Side-chain replacements in an antibody Fv against elongation factor Tu

This site on elongation factor Tu from Alphaproteobacteria mixes exposed hydrophobic side chains with acidic and basic ones, spread over strands and loops. A binder has to cover the nonpolar patches without stranding the neighboring charges away from water or a partner. All structures and effects on binding described here are computed, with none measured.

Target sequence: MDDATVRVHARIHLLTTEDGGRSTPLAGGSSYRPNHNFFDADNREMAIGFVELPDHPIPPGETFDAEIIFLNLSDLGLEASPGLVWRIQEGPKLVGSGEMLAILS

Starting Fv: VH: QVQLQQSGPRLVRPSQTLSLTCAISGDSVSAKFVAWSWIRQSPSRGLEWLGRTHFRSRWINDYAVSVKSRITVNPDTSRNQFTLQLNSVTPEDTALYYCARTLLSERAFDIWGQGTLVTVSS VL: QSALTQPASVSGSPGQSITISCTGTSSQLVFGNSVSWYQQHPDKAPKVLLYEVSKRPSGVSSRFSGSKSGNTASLTISGLQAEDQADYHCSSRATVDSFVFGGGTKLTVL

The two are predicted to dock like this:
């Protein structure tokens, strides 16, 4: 089986705190590993993806671009594609969404 | 060429279930990167997206909050179609119902059925 | 969720340009570039004119163009023709998993 690792350029939107998102900014300058849910809200089978955050804090409500390294999309039956949109969660809590803009590798 | 052909009853009594069918030709209900939606139109509310089904290694359904407790959208791969079931209807569910295809990469409803006017009255 | 806000009607003369607005809340229009526009003639199903704010499907005239600024998307129709008289609807993602339409705009030519 091919290595399931894929690097994508994504656009991430964080919900505002009022809309139920995070109460604090993402710290920045590190790898962020939320739950990546490509299915419905009750789904528990998450994609493993490391979001490479920019070097500054990112407040709730912001939209930003980042590269994400997904490890096991193929194990979920998924193929990375521009235009895919998914839920970004911390535990069961929806904190934002992602959109794939380009497949880098 | 992809086409969507709707069928179903045009009169439904209050408290009953509205059921409509959308048959697909030229594409598959389980095709990658598409979704199959139901949308309705009434003079008072205009166009209103109700819900969709799509296949992403498993079937995924998404429903509008306004109808979420009453709606089911079911794919049928053997007949290459999908259905709308809307339970416990009232006269406010009277509308022109459309099925439509969404290309997920475009996030638009690019192909529409012909429409079915459903009246809910006693 | 509330419908997107469109003017109820707009009018223009043949050959002119007109613009139809579509305004939502920040949460309705921040999910990327998900705005689409539909033309609907009487007794016909809607037909997609634009998707992802400004992209045209094959077969749609370049007279139709779109843009977005802040929480407002716009459809511009240049070189108005009689057959452009129709209803126009915008749509956007309301959440990750749902969609919303505008209330619709009736365009009258002359």
């Amino acid at each position: 089986m091919d290595d399931a690792t894929v690097r994508v350029h994504a656009r991430i939107h964080l919900l505002t705190t009022e809309d139920g998102g995070r109460s604090t900014p993402l710290a920045g300058g590190s790898s962020y590993r939320p739950n990546h849910n490509f299915f419905d809200a009750d789904n528990r089978e998450m994609a493993i993806g490391f979001v490479e955050l920019p070097d500054h804090p990112i407040p709730p409500g912001e939209t930003f671009d980042a590269e994400i390294i997904f490890l096991n999309l193929s194990d979920l039956g998924l193929e990375a594609s521009p235009g895919l949109v998914w839920r970004i969660q911390e535990g069961p809590k929806l904190v934002g969404s992602g959109e794939m803009l380009a497949i880098l590798s | 060429q992809v086409q969507l052909q709707q069928s179903g009853p045009r009169l439904v009594r209050p408290s009953q279930t509205l059921s409509l069918t959308c048959a697909i030709s030229g594409d598959s209900v389980s095709a990658k990167f598409v979704a199959w939606s139901w949308i309705r139109q009434s003079p008072s509310r205009g166009l209103e997206w109700l819900g969709r089904t799509h296949f992403r290694s498993r079937w995924i359904n998404d429903y509008a909050v306004s109808v979420k407790s009453r709606i089911t959208v079911n794919p049928d791969t053997s007949r290459n179609q999908f259905t709308l079931q809307l339970n416990s209807v009232t006269p406010e569910d009277t509308a022109l119902y459309y099925c439509a295809r969404t290309l997920l990469s475009e996030r638009a409803f690019d192909i529409w059925g012909q429409g079915t006017l459903v009246t809910v009255s006693s | 969720q509330s419908a997107l806000t469109q003017p109820a009607s707009v009018s223009g003369s043949p050959g002119q340009s007109i613009t139809i607005s579509c305004t939502g809340t920040s949460s309705q229009l921040v999910f990327g570039n998900s705005v689409s526009w539909y033309q609907q003639h009487p007794d016909k199903a809607p037909k997609v004119l634009l998707y992802e704010v400004s992209k045209r499907p094959s077969g749609v005239s370049s007279r139709f163009s779109g843009s977005k600024s802040g929480n407002t998307a716009s459809l511009t129709i240049s070189g108005l023709q009689a057959e452009d008289q129709a209803d126009y609807h915008c749509s956007s993602r309301a959440t990750v998993d749902s969609f919303v339409f505008g209330g619709g705009t009736k365009l009258t030519v002359l």

Binder residues carry HC for the heavy chain or LC for the light chain, and all others belong to the target. Numbering is sequential along each chain, following no antibody scheme.

At the start, HC R56, HC S57, HC R58 and HC I60 in CDR-H2 meet the surface around F39 and L78. Salt bridges join HC K32 to E79, HC R58 to E45, HC R107 to E99 and LC D97 to R87, while CDR-L1 rests against H13. This design is the first running best.

Mutant 1. HC R58M with LC V30Y is predicted to be strongly damaging. HC R58 lies against F39 and pairs with E45, and LC V30 contacts H13. The mutant has no reliable modelled placement. Methionine cannot keep the salt bridge and tyrosine may crowd H13, but the two effects cannot be separated.

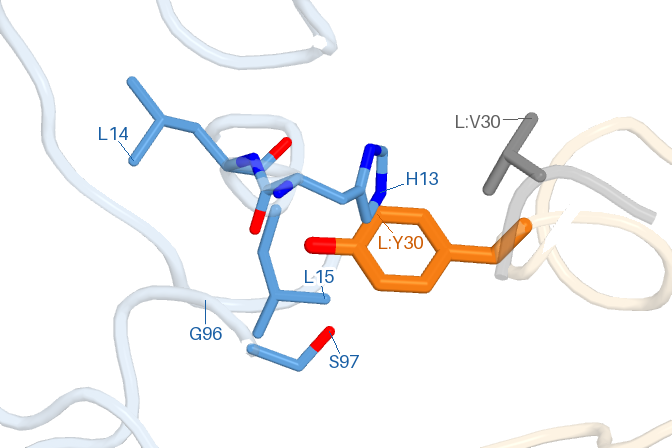
LC V30Y overlaid on the earlier pose near H13, L15 and S97, with the old side chain gray, the new one orange and target residues blue. Throughout, dashed lines are the polar contacts of just the one model drawn; the discussion ignores those that don't recur across predictions.

Mutant 2. LC V30K is predicted to be tolerated, with no clear change, so the start remains the running best. Lysine gives up the valine's contact with H13. Nearby, LC F31 leaves S97, reaches T16 and gains a backbone hydrogen bond to H13, while HC S105 meets G83. These adjustments may offset the loss.

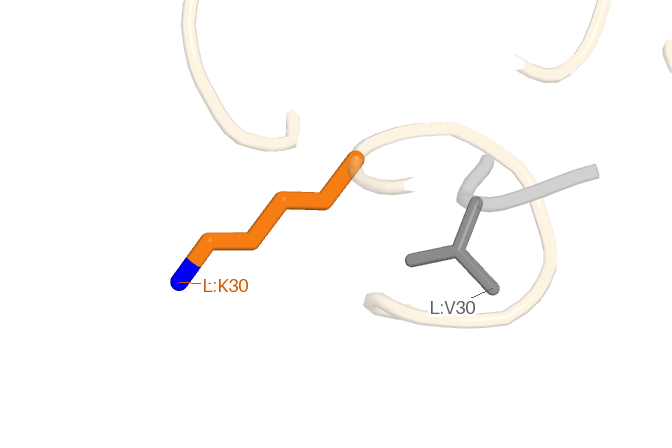
LC V30K, with the old binder overlaid on the new pose and no target residue close enough to draw.

Mutant 3. With HC S57A, HC R107H and LC V30R, predicted affinity increases. HC A57 loses the serine's hydrogen bond to the L76 backbone but keeps G77 and adds F39, a suitable neighbor for a methyl group. In CDR-H3, HC H107 trades the salt bridge with E99 for a hydrogen bond. LC R30 reaches L15 in place of H13 and pairs with D19. Any of these could supply the gain, and all three replacements enter the running best.

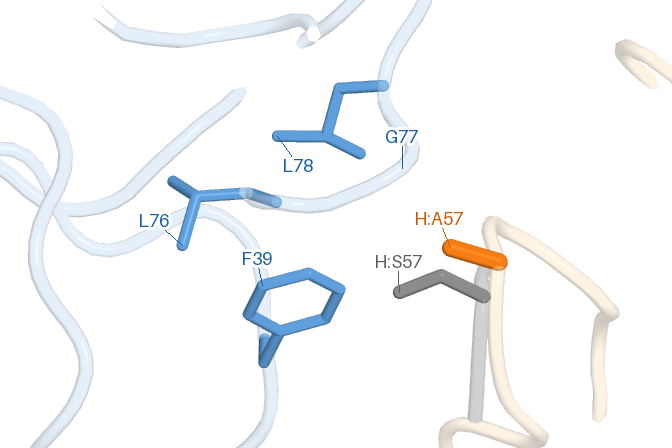
HC S57A beside target F39, L76, G77 and L78.

Mutant 4. HC I60L is computed to be favorable and is carried forward. Both isomers lie against F39, and LC V96 loses its contact with S97, so the contacts alone do not explain the gain. Leucine branches farther from the backbone and may fit the aromatic ring better.

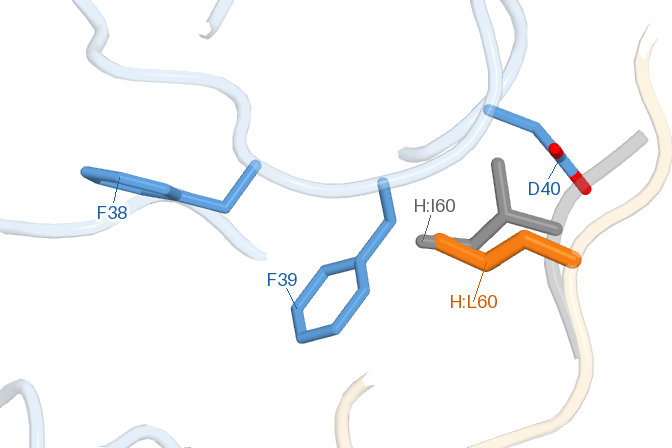
HC I60L beside target F38, F39 and D40.

Mutant 5. HC F33T with LC V96D is expected to hurt considerably. HC F33 in CDR-H1 covers E79 and S81, and LC V96 in CDR-L3 sits along V85, W86 and R87. Neither new residue holds a lasting contact, and the binder shifts. Threonine may be too short, while aspartate would be costly to desolvate against a partly nonpolar strand, even near R87.

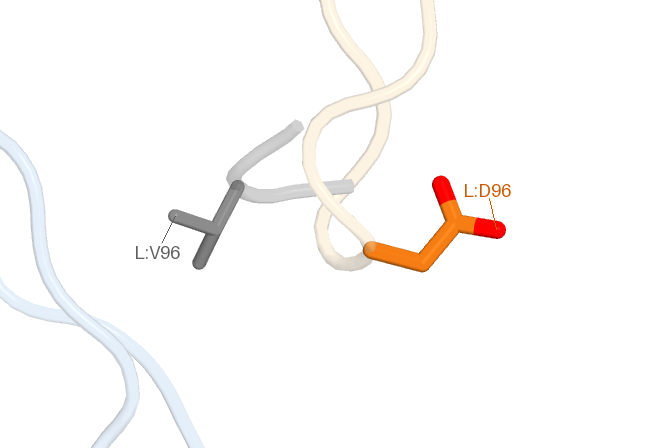
LC V96D, with the old binder overlaid on the new pose and no target residue within drawing range.

Mutant 6. Together, HC L104F, LC S27I and LC D97S are predicted to destabilize the complex greatly. HC F104 only grazes G83 and L84, where leucine sits snugly, and LC position 27 stays at the fringe of D19. LC S97 drops the salt bridge to R87. Elsewhere, LC V96 loses W86 and LC E52 comes close to the like-charged E99. Poorer electrostatics and looser packing probably both contribute.

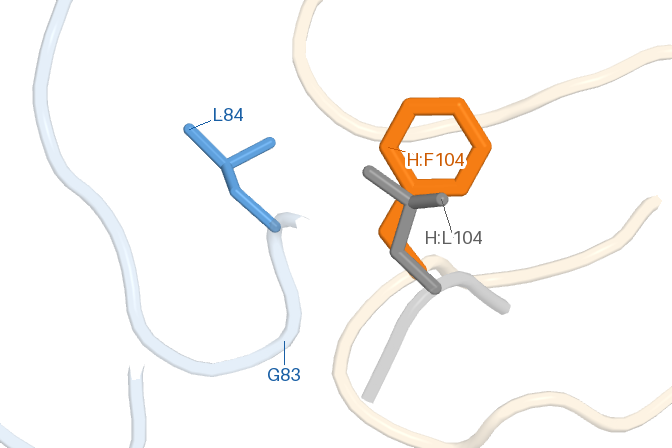
HC L104F beside target G83 and L84.

Mutant 7. For HC R56M, LC N33Y and LC R93W, predicted affinity decreases sharply. In the running best, HC R56 hydrogen-bonds to the F38 backbone and leans on L78, LC R93 rests on V85, and LC N33 just brushes R11. The mutant cannot be placed with confidence. The missing hydrogen-bond donor or the added aromatic bulk could be responsible.

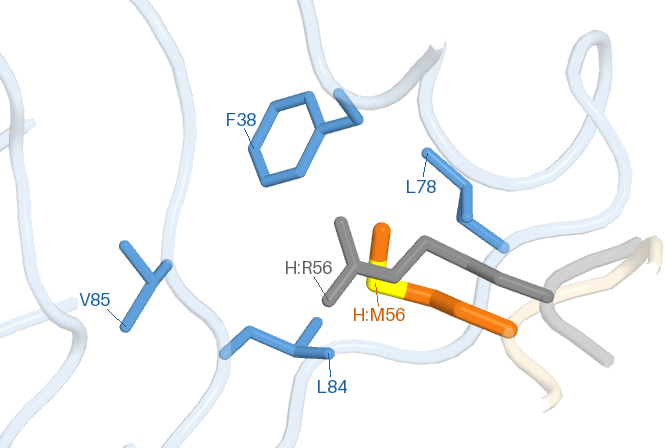
HC R56M among target F38, L78, L84 and V85.

Mutant 8. The combination of HC R56F, HC R58F and LC N33E is computed to be highly unfavorable. The Fv adopts a different pose. HC position 56 moves from F38 and L78 to V85, W86 and R87, while HC position 58 abandons F39 and E45 for H13, L15, G96 and S97. LC E33 finds no stable partner. The rings do reach other surface, but the arginines' polar contacts may help set the original orientation.

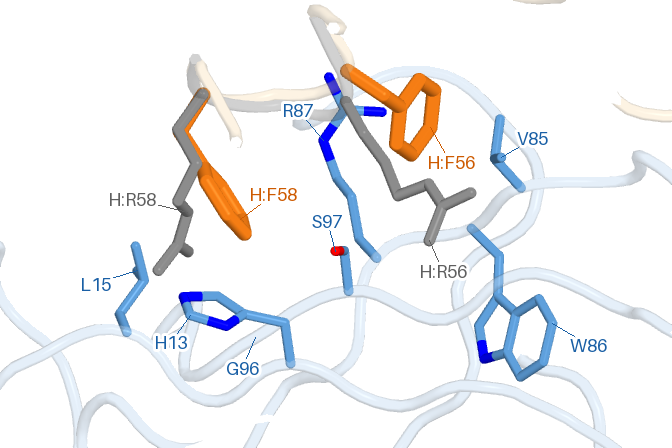
HC R56F and HC R58F near target H13, L15, V85, W86 and R87, with the old binder overlaid on the new pose.

Mutant 9. LC D97L is predicted to be severely damaging. It removes the carboxylate that pairs with R87, and no dependable binding arrangement remains. With nothing else changed, the loss belongs to this position and suggests that the salt bridge is an anchor. The same loss could account for much of mutant 6.

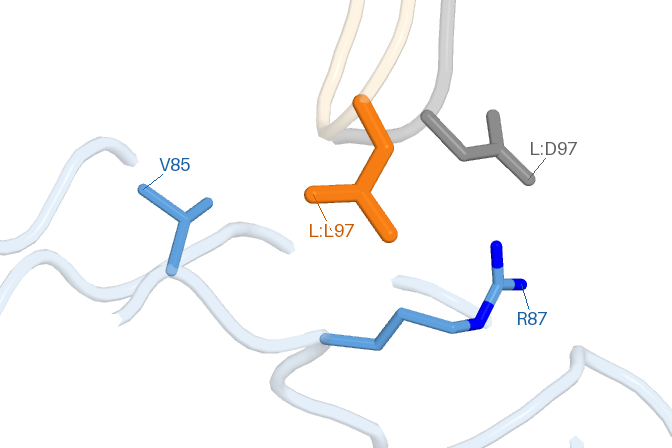
LC D97L beside target V85 and R87.

Mutant 10. HC R58E with LC N33H is expected to hurt badly. The model settles on no trustworthy pose. Glutamate would face E45 with a like charge where arginine makes a salt bridge and covers F39. Since LC N33 hardly reaches R11, the charge reversal is the likelier cause, though it is not isolated.

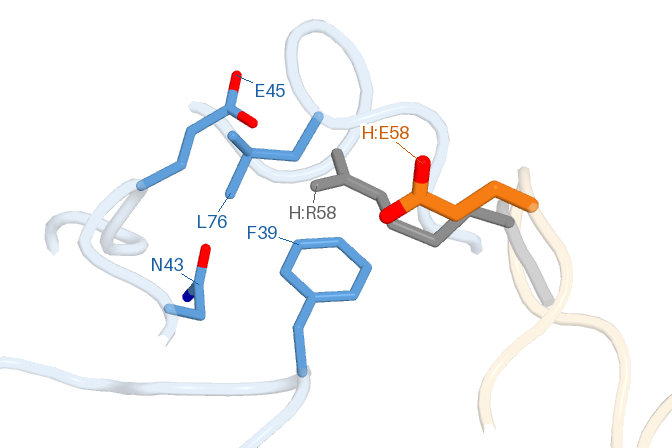
HC R58E overlaid on the earlier pose near target F39, N43, E45 and L76.

Mutant 11. With HC H107Y and LC R93T, predicted affinity decreases steeply. HC Y107 loses the hydrogen bond to E99 and only skims V85, while the short LC T93 no longer reaches V85. The binder shifts, bringing HC S105 onto G83 and LC S27 into a hydrogen bond with D19. These additions apparently fail to repay the losses.

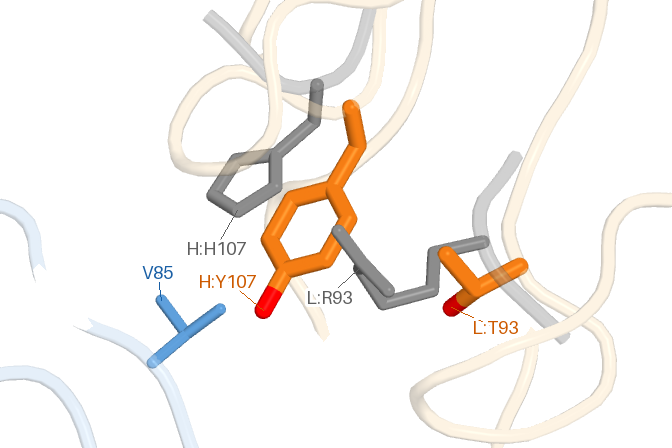
HC H107Y and LC R93T near target V85, with the old binder overlaid on the new pose.

Mutant 12. HC F33H with HC L104D is predicted to be advantageous and becomes the running best. HC H33 gives up E79 but keeps a ring against S81 and adds a hydrogen bond to it. HC D104 retains G83 and releases L84. The new hydrogen bond is a plausible source of the gain, although the aspartate may also contribute.

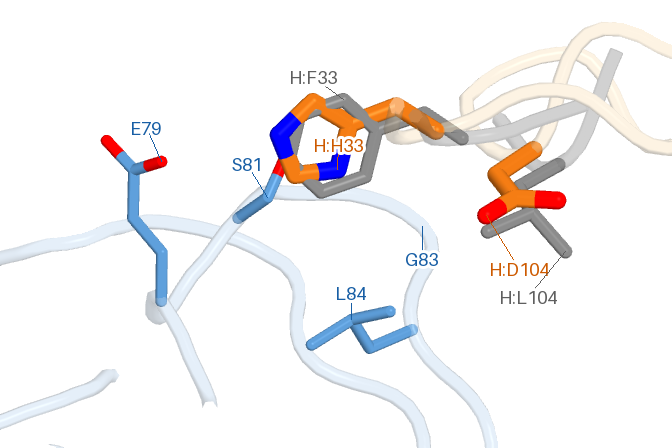
HC F33H and HC L104D with target E79, S81, G83 and L84.

Mutant 13. HC R56V with HC D104F is computed to be unfavorable. HC R56 here donates hydrogen bonds to the backbones of F38 and V85 and lies along L78, whereas valine scarcely reaches F39 and L78. HC F104 contacts L84 in place of G83. The short valine may leave a gap, but the phenylalanine could share the blame.

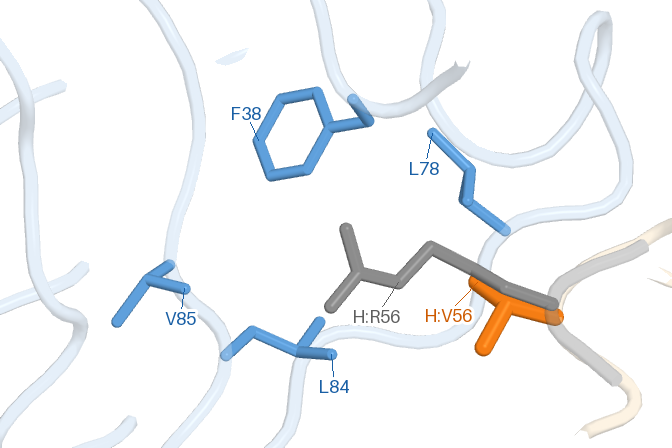
HC R56V among target F38, L78, L84 and V85.

Mutant 14. HC H33L, HC R56F and HC L60V together are predicted to destabilize the complex severely. No convincing pose emerges. The new side chains cannot make the hydrogen bonds to S81 or to the F38 and V85 backbones, and valine has less reach toward F39. Their individual costs are unresolved.

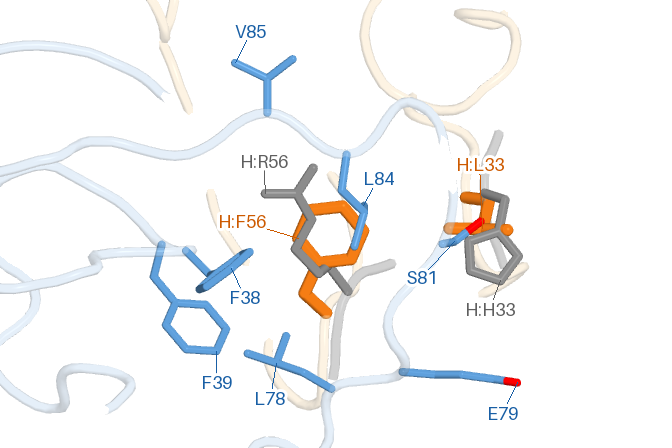
HC R56F and HC H33L with target F38, F39, L78, S81 and V85.

Mutant 15. HC H54Y, HC R56L and LC R30G leave predicted affinity about unchanged, and the running best stands. HC position 54 has no persistent target contact before or after. HC L56 loses the arginine's hydrogen bonds but keeps L78 and adds L84. LC G30 only brushes H13, where LC R30 by now makes a backbone hydrogen bond. Nonpolar packing by leucine may substitute for the polar contacts, unless the other replacements mask a loss.

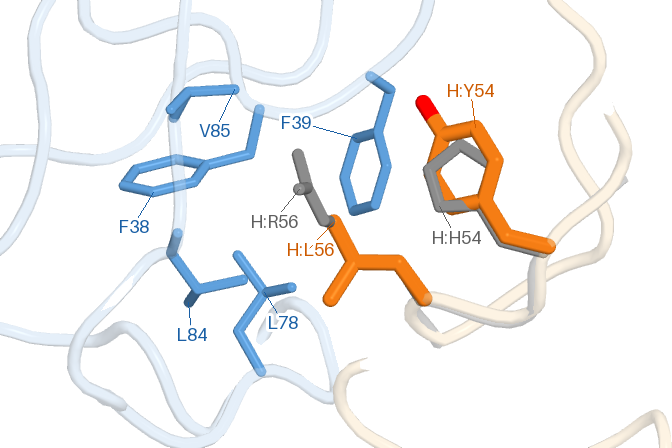
HC R56L and HC H54Y with target F38, F39, L78, L84 and V85.

Mutant 16. The set of HC K32H, HC H33T and HC R58V is computed to be very unfavorable. The original residues pair with E79, hydrogen-bond to S81, and engage both E45 and F39, respectively. The mutant's position on the target is uncertain. Removing positive charge opposite acidic loops is a reasonable explanation, along with losing the ring at S81.

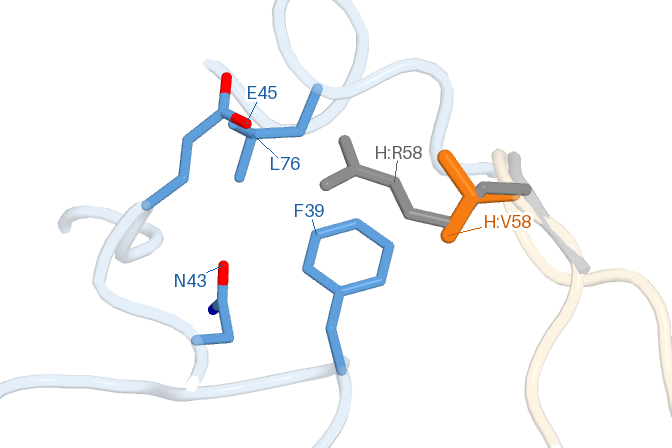
HC R58V overlaid on the earlier pose near target F39, N43, E45 and L76.

The best of the series is mutant 12, which carries HC F33H, HC S57A, HC I60L, HC L104D, HC R107H and LC V30R. Its interface is modelled with confidence, and its predicted binding ranks far above the start.

Final Fv: VH: QVQLQQSGPRLVRPSQTLSLTCAISGDSVSAKHVAWSWIRQSPSRGLEWLGRTHFRARWLNDYAVSVKSRITVNPDTSRNQFTLQLNSVTPEDTALYYCARTLDSEHAFDIWGQGTLVTVSS VL: QSALTQPASVSGSPGQSITISCTGTSSQLRFGNSVSWYQQHPDKAPKVLLYEVSKRPSGVSSRFSGSKSGNTASLTISGLQAEDQADYHCSSRATVDSFVFGGGTKLTVL

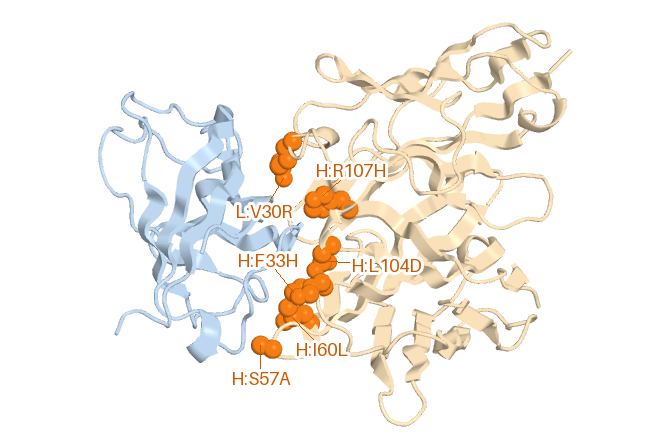
The whole final complex, with the target pale blue, the binder pale orange and side chains that differ from the start as orange spheres.

The predictions favor a binder that matches this target's charges while fitting closely around F39 and V85. The clearest case is aspartate at LC 97, opposite R87. Arginine at HC 58 suits both E45 and F39, and every mutant lacking it fares far worse, though always with other replacements present. Lysine at HC 32, opposite E79, fits the same pattern on thinner evidence.

Around F39, leucine is favored over isoleucine at HC 60. Alanine at HC 57, histidine at HC 33 facing S81, aspartate at HC 104 on G83 and histidine at HC 107 facing E99 are supported only in combinations. LC F31, LC R93 and LC V96 cover V85. HC 56 appears to need a side chain that fits against L78, either arginine or, in one combination, leucine; mutants with valine, methionine or phenylalanine there all rank lower. LC 30 seems comparatively permissive.

The models argue against removing or reversing the charges facing R87 and E45. Less certainly, they disfavor threonine at HC 33, an acid at LC 96, and large aromatic replacements at HC 104, HC 107 or LC 93.